Side-chain substitutions in a minibinder against an Ignavibacteria sorting domain protein

Target sequence: MDGDLESVTSAEVSCGTNATNKRNPGIEQIEPLEYSLENNYPNPFNPSTSISYSIREMGLVTLKIFDVLGREVSVLVNEMKEPGKYSINFDASKLSSGVYIYYINAGNFTSSKKMILTK

Starting binder sequence: SSEEDEEEEDLLELEKLIDEFLEEFFKYMQERKNNGDITPDEILEEFLKRFQKVVEEFEERIEKRRKKKKKKS

Modelled complex:
Amino acid sequence: MDGDLESVTSAEVSCGTNATNKRNPGIEQIEPLEYSLENNYPNPFNPSTSISYSIREMGLVTLKIFDVLGREVSVLVNEMKEPGKYSINFDASKLSSGVYIYYINAGNFTSSKKMILTK
Amino acid sequence: SSEEDEEEEDLLELEKLIDEFLEEFFKYMQERKNNGDITPDEILEEFLKRFQKVVEEFEERIEKRRKKKKKKS
């Protein structure tokens, strides 16, 4: 329904391909990593959710949480990351129910998605 | 109750506006990338500025809607 942002992230700089060549060869994964930001799970959530992302090239990654007033309520990632797939837990036990935005930047890759806290 | 239904409708409207904003901001970023350099900090600043406007306009709309219902009831 509102997955158009994921199609944008799948067309990110690293691959720029329409095909998904995610295979597990007998020895090791050989397909290139892609920059991506995935939908959080669970969503809605209470009070914790998992946010997953992928990094294609080593570089500084920032992953920030904003409330609907645009206030930065958390910084989950702010460090150099090697290429790989990552998951991080966000604990919102001190936050109010509502809509929140998680926003990632990694070099030229920028992506954001909304998540819903229901306490 | 009807008030719970109104709050649910307001939340759904906000979610839709946020989804539309995210899509529109992506298009803006593609244009800025094509027309010139923009730093990650500048992109974030513009994102937050536009996001705040969307939410403020939504809140004003909801406030006006609730005031009109109070006067009629």

The target came from an Ignavibacteria secretion system C-terminal sorting domain-containing protein, and the binder was a two-helix miniprotein of 73 residues. Every complex described here was modeled, and every binding outcome was a prediction drawn from those models rather than a measurement.

The site spanned several target strands and their adjoining loops. The binder's first helix lay along the strand running from Thr110 to Ile116, where binder Asp19 formed a salt bridge with target Lys114. The second helix covered a largely hydrophobic patch made of target Phe66, Val68, Ile101 and Tyr103. Each design was compared with the parent sequence, meaning the best one up to that point.

1. The first design combined F47W and F51A, and was strongly disfavored by the calculation. In the starting binder's second helix, Phe47 had rested against target Ile101, Tyr103 and Ser112, and Phe51 against Val68 and Ile101. Tryptophan may have crowded one spot, or alanine left the other unfilled, but no reliable complex emerged to inspect. The starting sequence remained the parent.

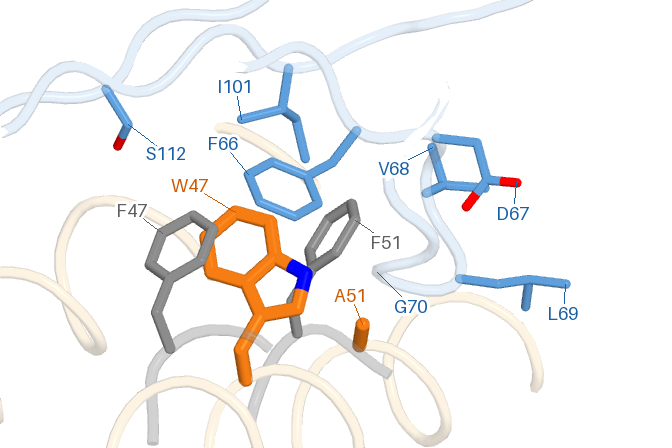
F47W and F51A near target Phe66, Val68, Ile101 and Ser112, with old side chains in gray, new ones in orange and target residues in blue. In every panel, a dashed line is a polar contact in that particular model; the text follows the consensus of the predictions, so the two can differ.

2. Next came E15M, L22W and I43Y, which the calculation strongly disfavored. On the first helix, Glu15 had met target Lys114 and Ile116, and Leu22 had met Lys113, while Ile43 on the second helix grazed Tyr103 and Thr110. The altered binder could not be placed with confidence, so the cause stayed unclear.

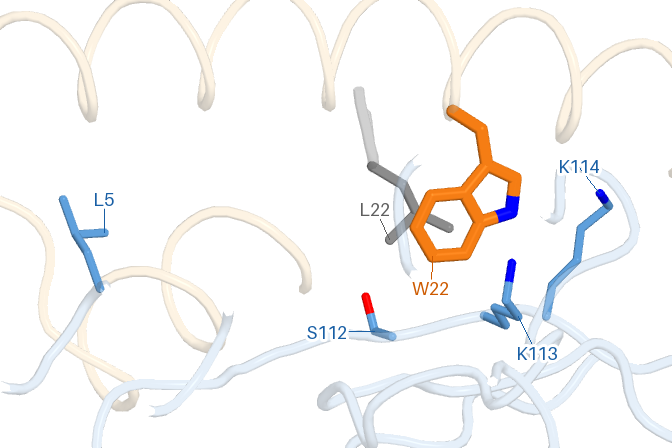
L22W beside target Ser112, Lys113 and Lys114.

3. The pair E15L and I43V was strongly favored. Leu15 kept the glutamate's contacts with target Lys114 and Ile116 and added Val99, while Val43 stayed as marginal as isoleucine had been. Elsewhere, binder Leu22 gained target Ser112 and binder Phe26 gained Tyr103 and Thr110, although Ile18 parted from target Val99 and Pro40 from Asn105. Leucine plausibly suited its nonpolar neighbors better than a carboxylate did, but neither substitution was tested alone. Both entered the parent sequence.

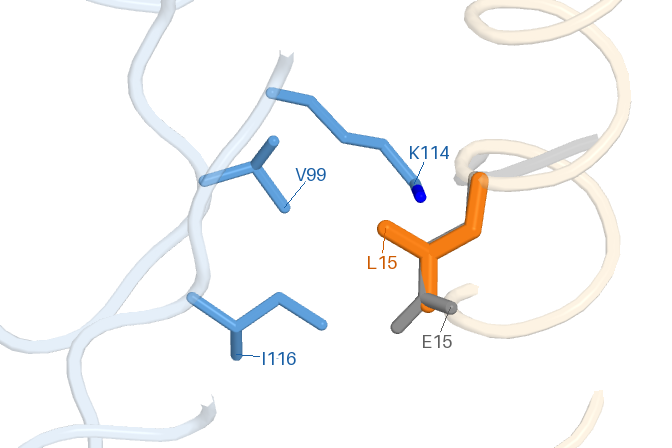
E15L among target Val99, Lys114 and Ile116.

4. With K33I and Q52R, the design was favored by the calculation. Late in the first helix, Lys33 had hydrogen-bonded to target Thr110 and the backbone of Asn108, whereas Ile33 simply leaned against Asn108. In the second helix, Arg52 kept glutamine's bond to the target Leu69 backbone, added one to the Gly70 backbone and lay against that glycine. Binder Pro40 regained target Asn105, and Val55 drew away from target Val68. Arginine's reach toward the loop backbone may have helped, though the two effects could not be separated. Both were carried forward.

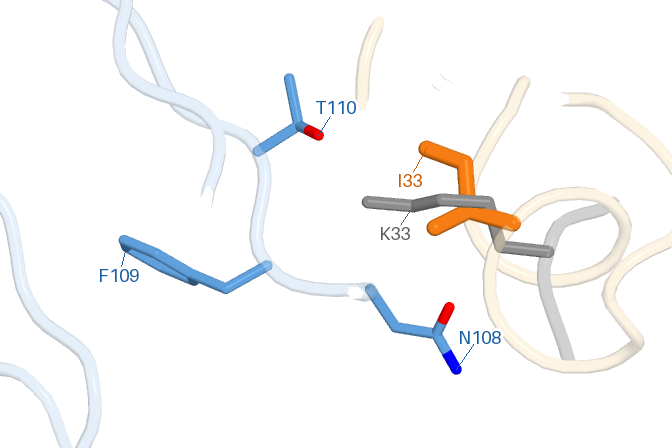
K33I next to target Asn108, Phe109 and Thr110.

5. L22N with E45G was neither favored nor disfavored. Leu22 had touched target Ser112 and Lys113; asparagine gave up Lys113 but stayed against Ser112 and hydrogen-bonded to its backbone, apparently an even trade. Position 45 in the second helix had no lasting target contact in either form. The parent sequence was kept.

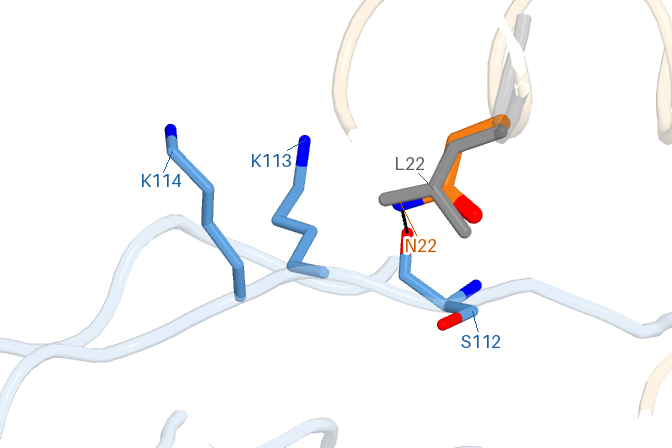
L22N alongside target Ser112, Lys113 and Lys114.

6. A design carrying L15E and F51W was disfavored. Restoring glutamate at position 15 removed its contact with target Val99. Trp51 still covered target Val68 and Ile101 and added a hydrogen bond to the Val68 backbone, but binder Arg52 no longer nestled against target Gly70. The result fitted a preference for leucine at 15, although the larger ring could also have been a burden.

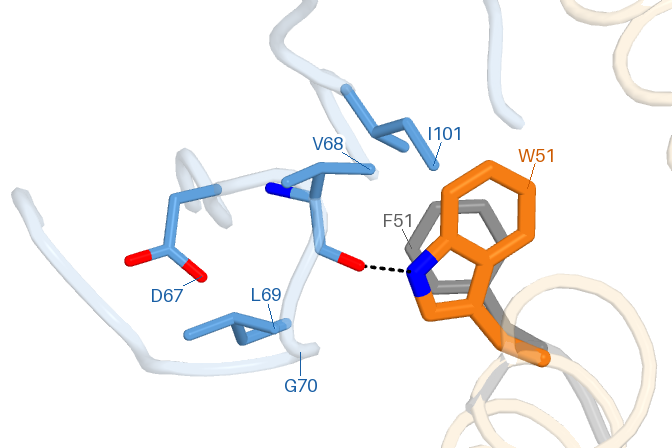
F51W with target Asp67 through Gly70 and Ile101.

7. F47Q and F51R together were strongly disfavored by the calculation. Gln47 exchanged the ring's packing against target Ile101, Tyr103 and Ser112 for a hydrogen bond to Ser112. Arg51 bonded to the backbone of target Asp67 and Val68, but now packed only against Ile101. Binder Leu44 lost its backbone bond to target Tyr103 and Arg52 lost its hold on Gly70, while Val55 returned to target Val68. The new polar bonds were probably poor compensation for aromatic cover over a hydrophobic patch.

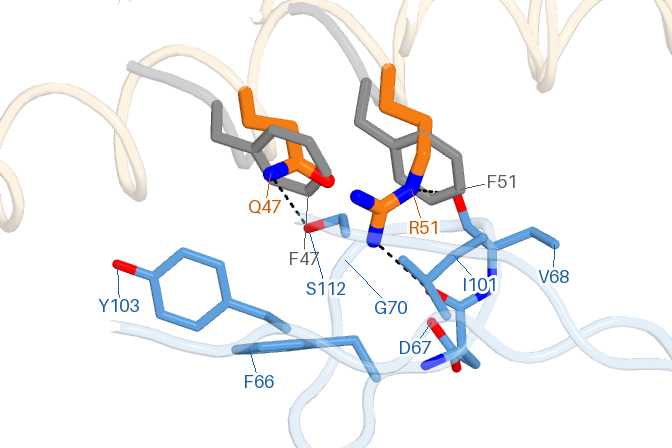
F47Q and F51R facing target Asp67, Val68, Ile101, Tyr103 and Ser112.

8. When F26K, V43Y and L48V were combined, the calculation disfavored the design. From the first helix, Phe26 had spread across target Tyr103, Thr110, Ser111 and Ser112, whereas lysine only brushed Thr110 and Ser111. Tyr43 made fuller contact than valine with target Tyr103 and Thr110, and the shorter Val48 kept Phe66 but lost Gly70. Binder Val55 again reached target Val68. Losing the broad ring at 26 seemed a likely cost, though it was not isolated.

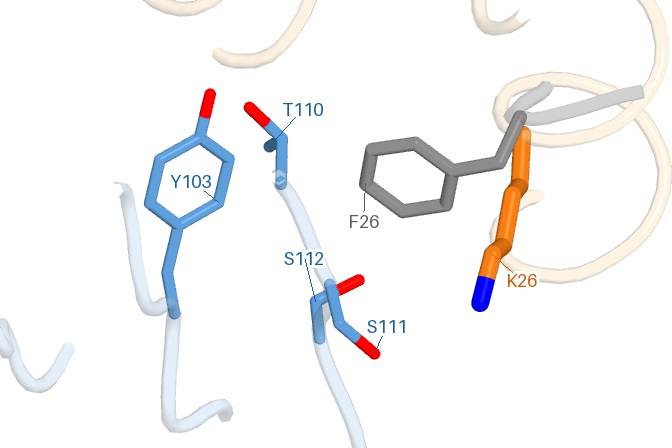
F26K opposite target Tyr103, Thr110, Ser111 and Ser112.

9. The substitutions P40G, M55 in place of valine (V55M) and E59F, all in the second helix, were favored. Pro40 had rested against target Asn105; glycine, which is more flexible and has the backbone NH that proline lacks, used its backbone to hydrogen-bond with Asn105 and Asn108. Farther along, Met55 settled against target Val68, which valine had only skimmed. Phe59 reached target Val68 and Leu69, where glutamate had made no stable contact. Binder Val43 gained target Thr110 and Phe51 gained Gly70, while Arg52 lost its bond to Leu69. Both the backbone bonds and the nonpolar cover on the loop could have contributed, and all three substitutions joined the parent sequence.

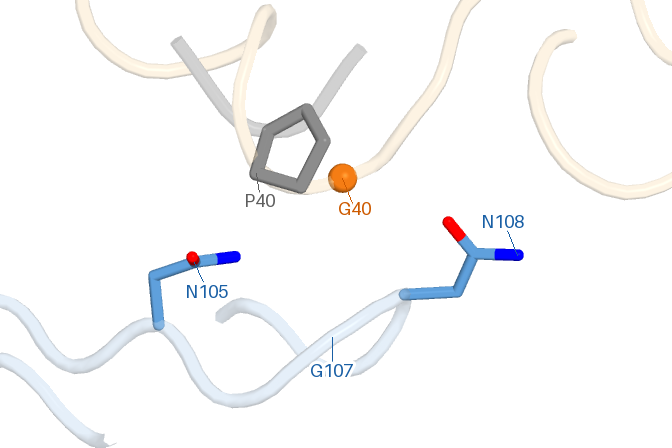
P40G near target Asn105, Gly107 and Asn108, with the old binder laid onto the new pose.

10. L22N returned alongside E56R, and the calculation showed no clear preference. Asn22 again swapped contact with target Lys113 for a bond to the Ser112 backbone, and binder Leu14 picked up target Val99. Position 56 in the second helix stayed out of the interface with either charge. Neither substitution was kept.

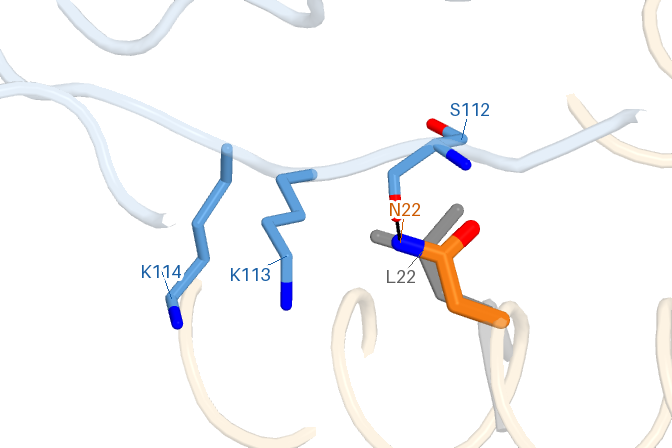
L22N with target Ser112 through Lys114.

11. K16R and D41K made little difference to the calculation, so the parent sequence stood. Position 16 in the first helix did not engage the target. Position 41, early in the second, only skirted target Asn105 and Gly107 as either residue, which may explain why reversing its charge was tolerated here.

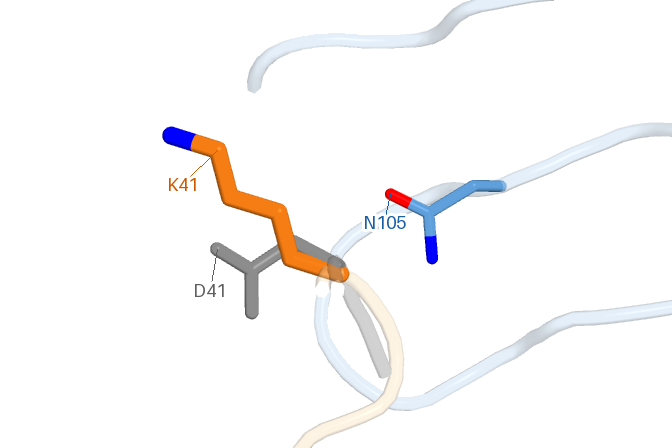
D41K near target Asn105.

12. The design with S2T, L22N and K71A came out about level with the parent sequence and was set aside. Positions 2 and 71, near the binder's ends, had no persistent contact before or after. Asn22 repeated its trade of target Lys113 for the Ser112 backbone bond, and binder Leu14 again met target Val99.

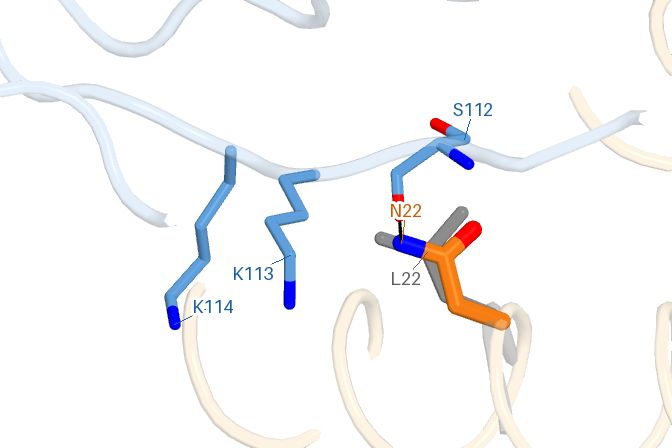
L22N shown against target Ser112, Lys113 and Lys114.

13. Bringing together D5E, D41K and E56R gave a design that was strongly disfavored. Positions 5 and 56 remained outside the interface, and Lys41 lost aspartate's faint contact with target Asn105 and Gly107. Binder Gly40 also lost its backbone bonds to target Asn105 and Asn108, and Phe59 left target Leu69. Those losses may have mattered, but D41K and E56R had each been tolerated earlier, and the substituted residues' own contacts did not explain the drop.

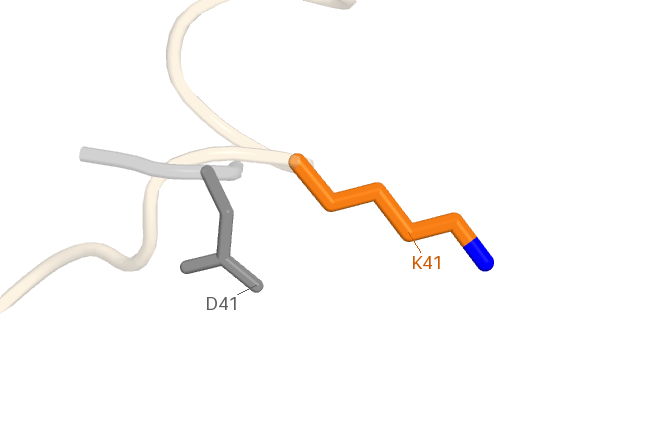
D41K, with the old binder laid onto the new pose and no target residue close enough to draw.

14. For L17T and Q30K, the calculation was essentially indifferent. Neither first-helix position held a regular target contact before or after, and a new contact between binder Leu14 and target Val99 brought no evident benefit. The parent sequence was retained.

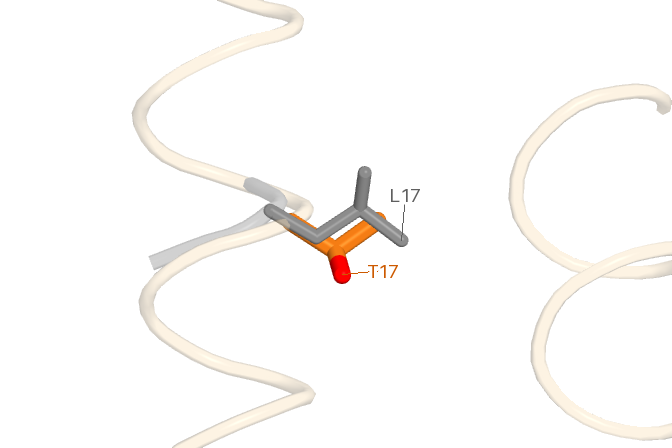
L17T, with no target residue near enough to show.

15. S1P with D5E was neither favored nor disfavored, and was not adopted. Both sat at the binder's amino end, outside the interface. Each substitution from design 13 had now been tolerated in another setting, suggesting that its result depended on the combination or reflected variability in the modeling.

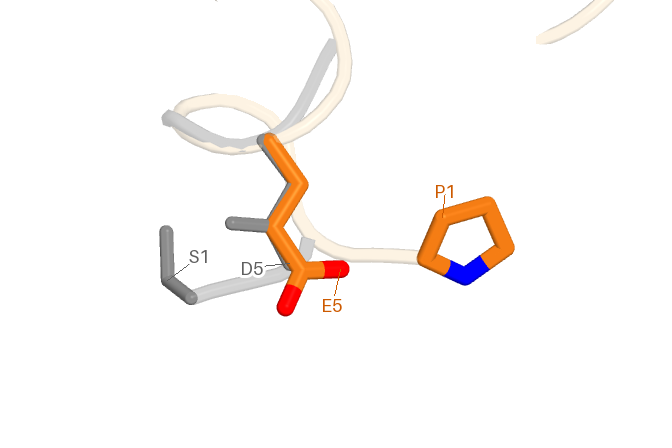
S1P and D5E, with the old binder laid onto the new pose and no target residue within drawing range.

16. L12R and K69R left the prediction about where it had been. Neither position, one on each helix, engaged the target with its old or new side chain, and the parent sequence stayed in place.

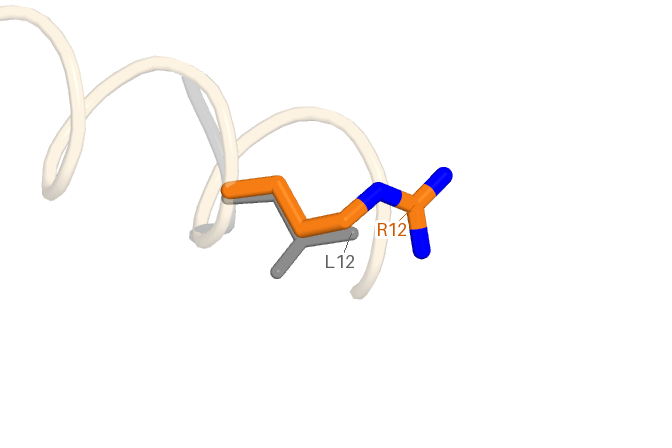
L12R, with no target residue close enough to appear.

The best sequence overall was that of design 9, which carried E15L, K33I, P40G, I43V, Q52R, V55M and E59F. The calculation strongly favored it over the start and modeled its interface with confidence.

Final binder sequence: SSEEDEEEEDLLELLKLIDEFLEEFFKYMQERINNGDITGDEVLEEFLKRFRKVMEEFFERIEKRRKKKKKKS

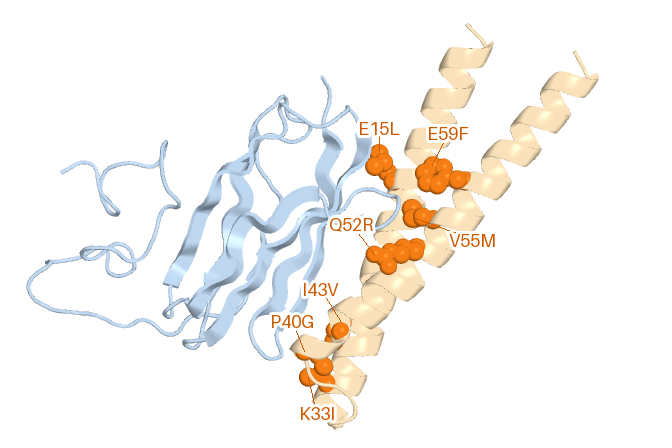
The whole final complex, with the target in pale blue, the binder in pale orange and side chains that differ from the start as orange spheres.

What the predictions favored against this target was a broad nonpolar face edged with hydrogen bonds. At its center, binder Phe26, Phe47 and Phe51, together with Leu44 and Leu48, covered the target surface around Phe66, Val68, Ile101, Tyr103 and Ser112. Leucine at 15 met target Val99 and Ile116, beside the salt bridge from binder Asp19 to target Lys114, which was never varied. Position 22 accepted leucine or a backbone-bonding asparagine.

At the edges, the favored designs placed nonpolar Met55 and Phe59 and hydrogen-bonding Arg52 along the target loop from Val68 to Gly70, and Ile33, Gly40 and Val43 near target Asn105, Asn108 and Thr110. Because these arrived in groups, their individual worth remained uncertain. The predictions disfavored designs that made the central phenylalanines polar, charged, much smaller or bulkier, returned glutamate to 15, or lost the Gly40 backbone bonds. Substitutions that stayed outside the interface offered no predicted gain in binding, and the combination of D5E, D41K and E56R was one to avoid.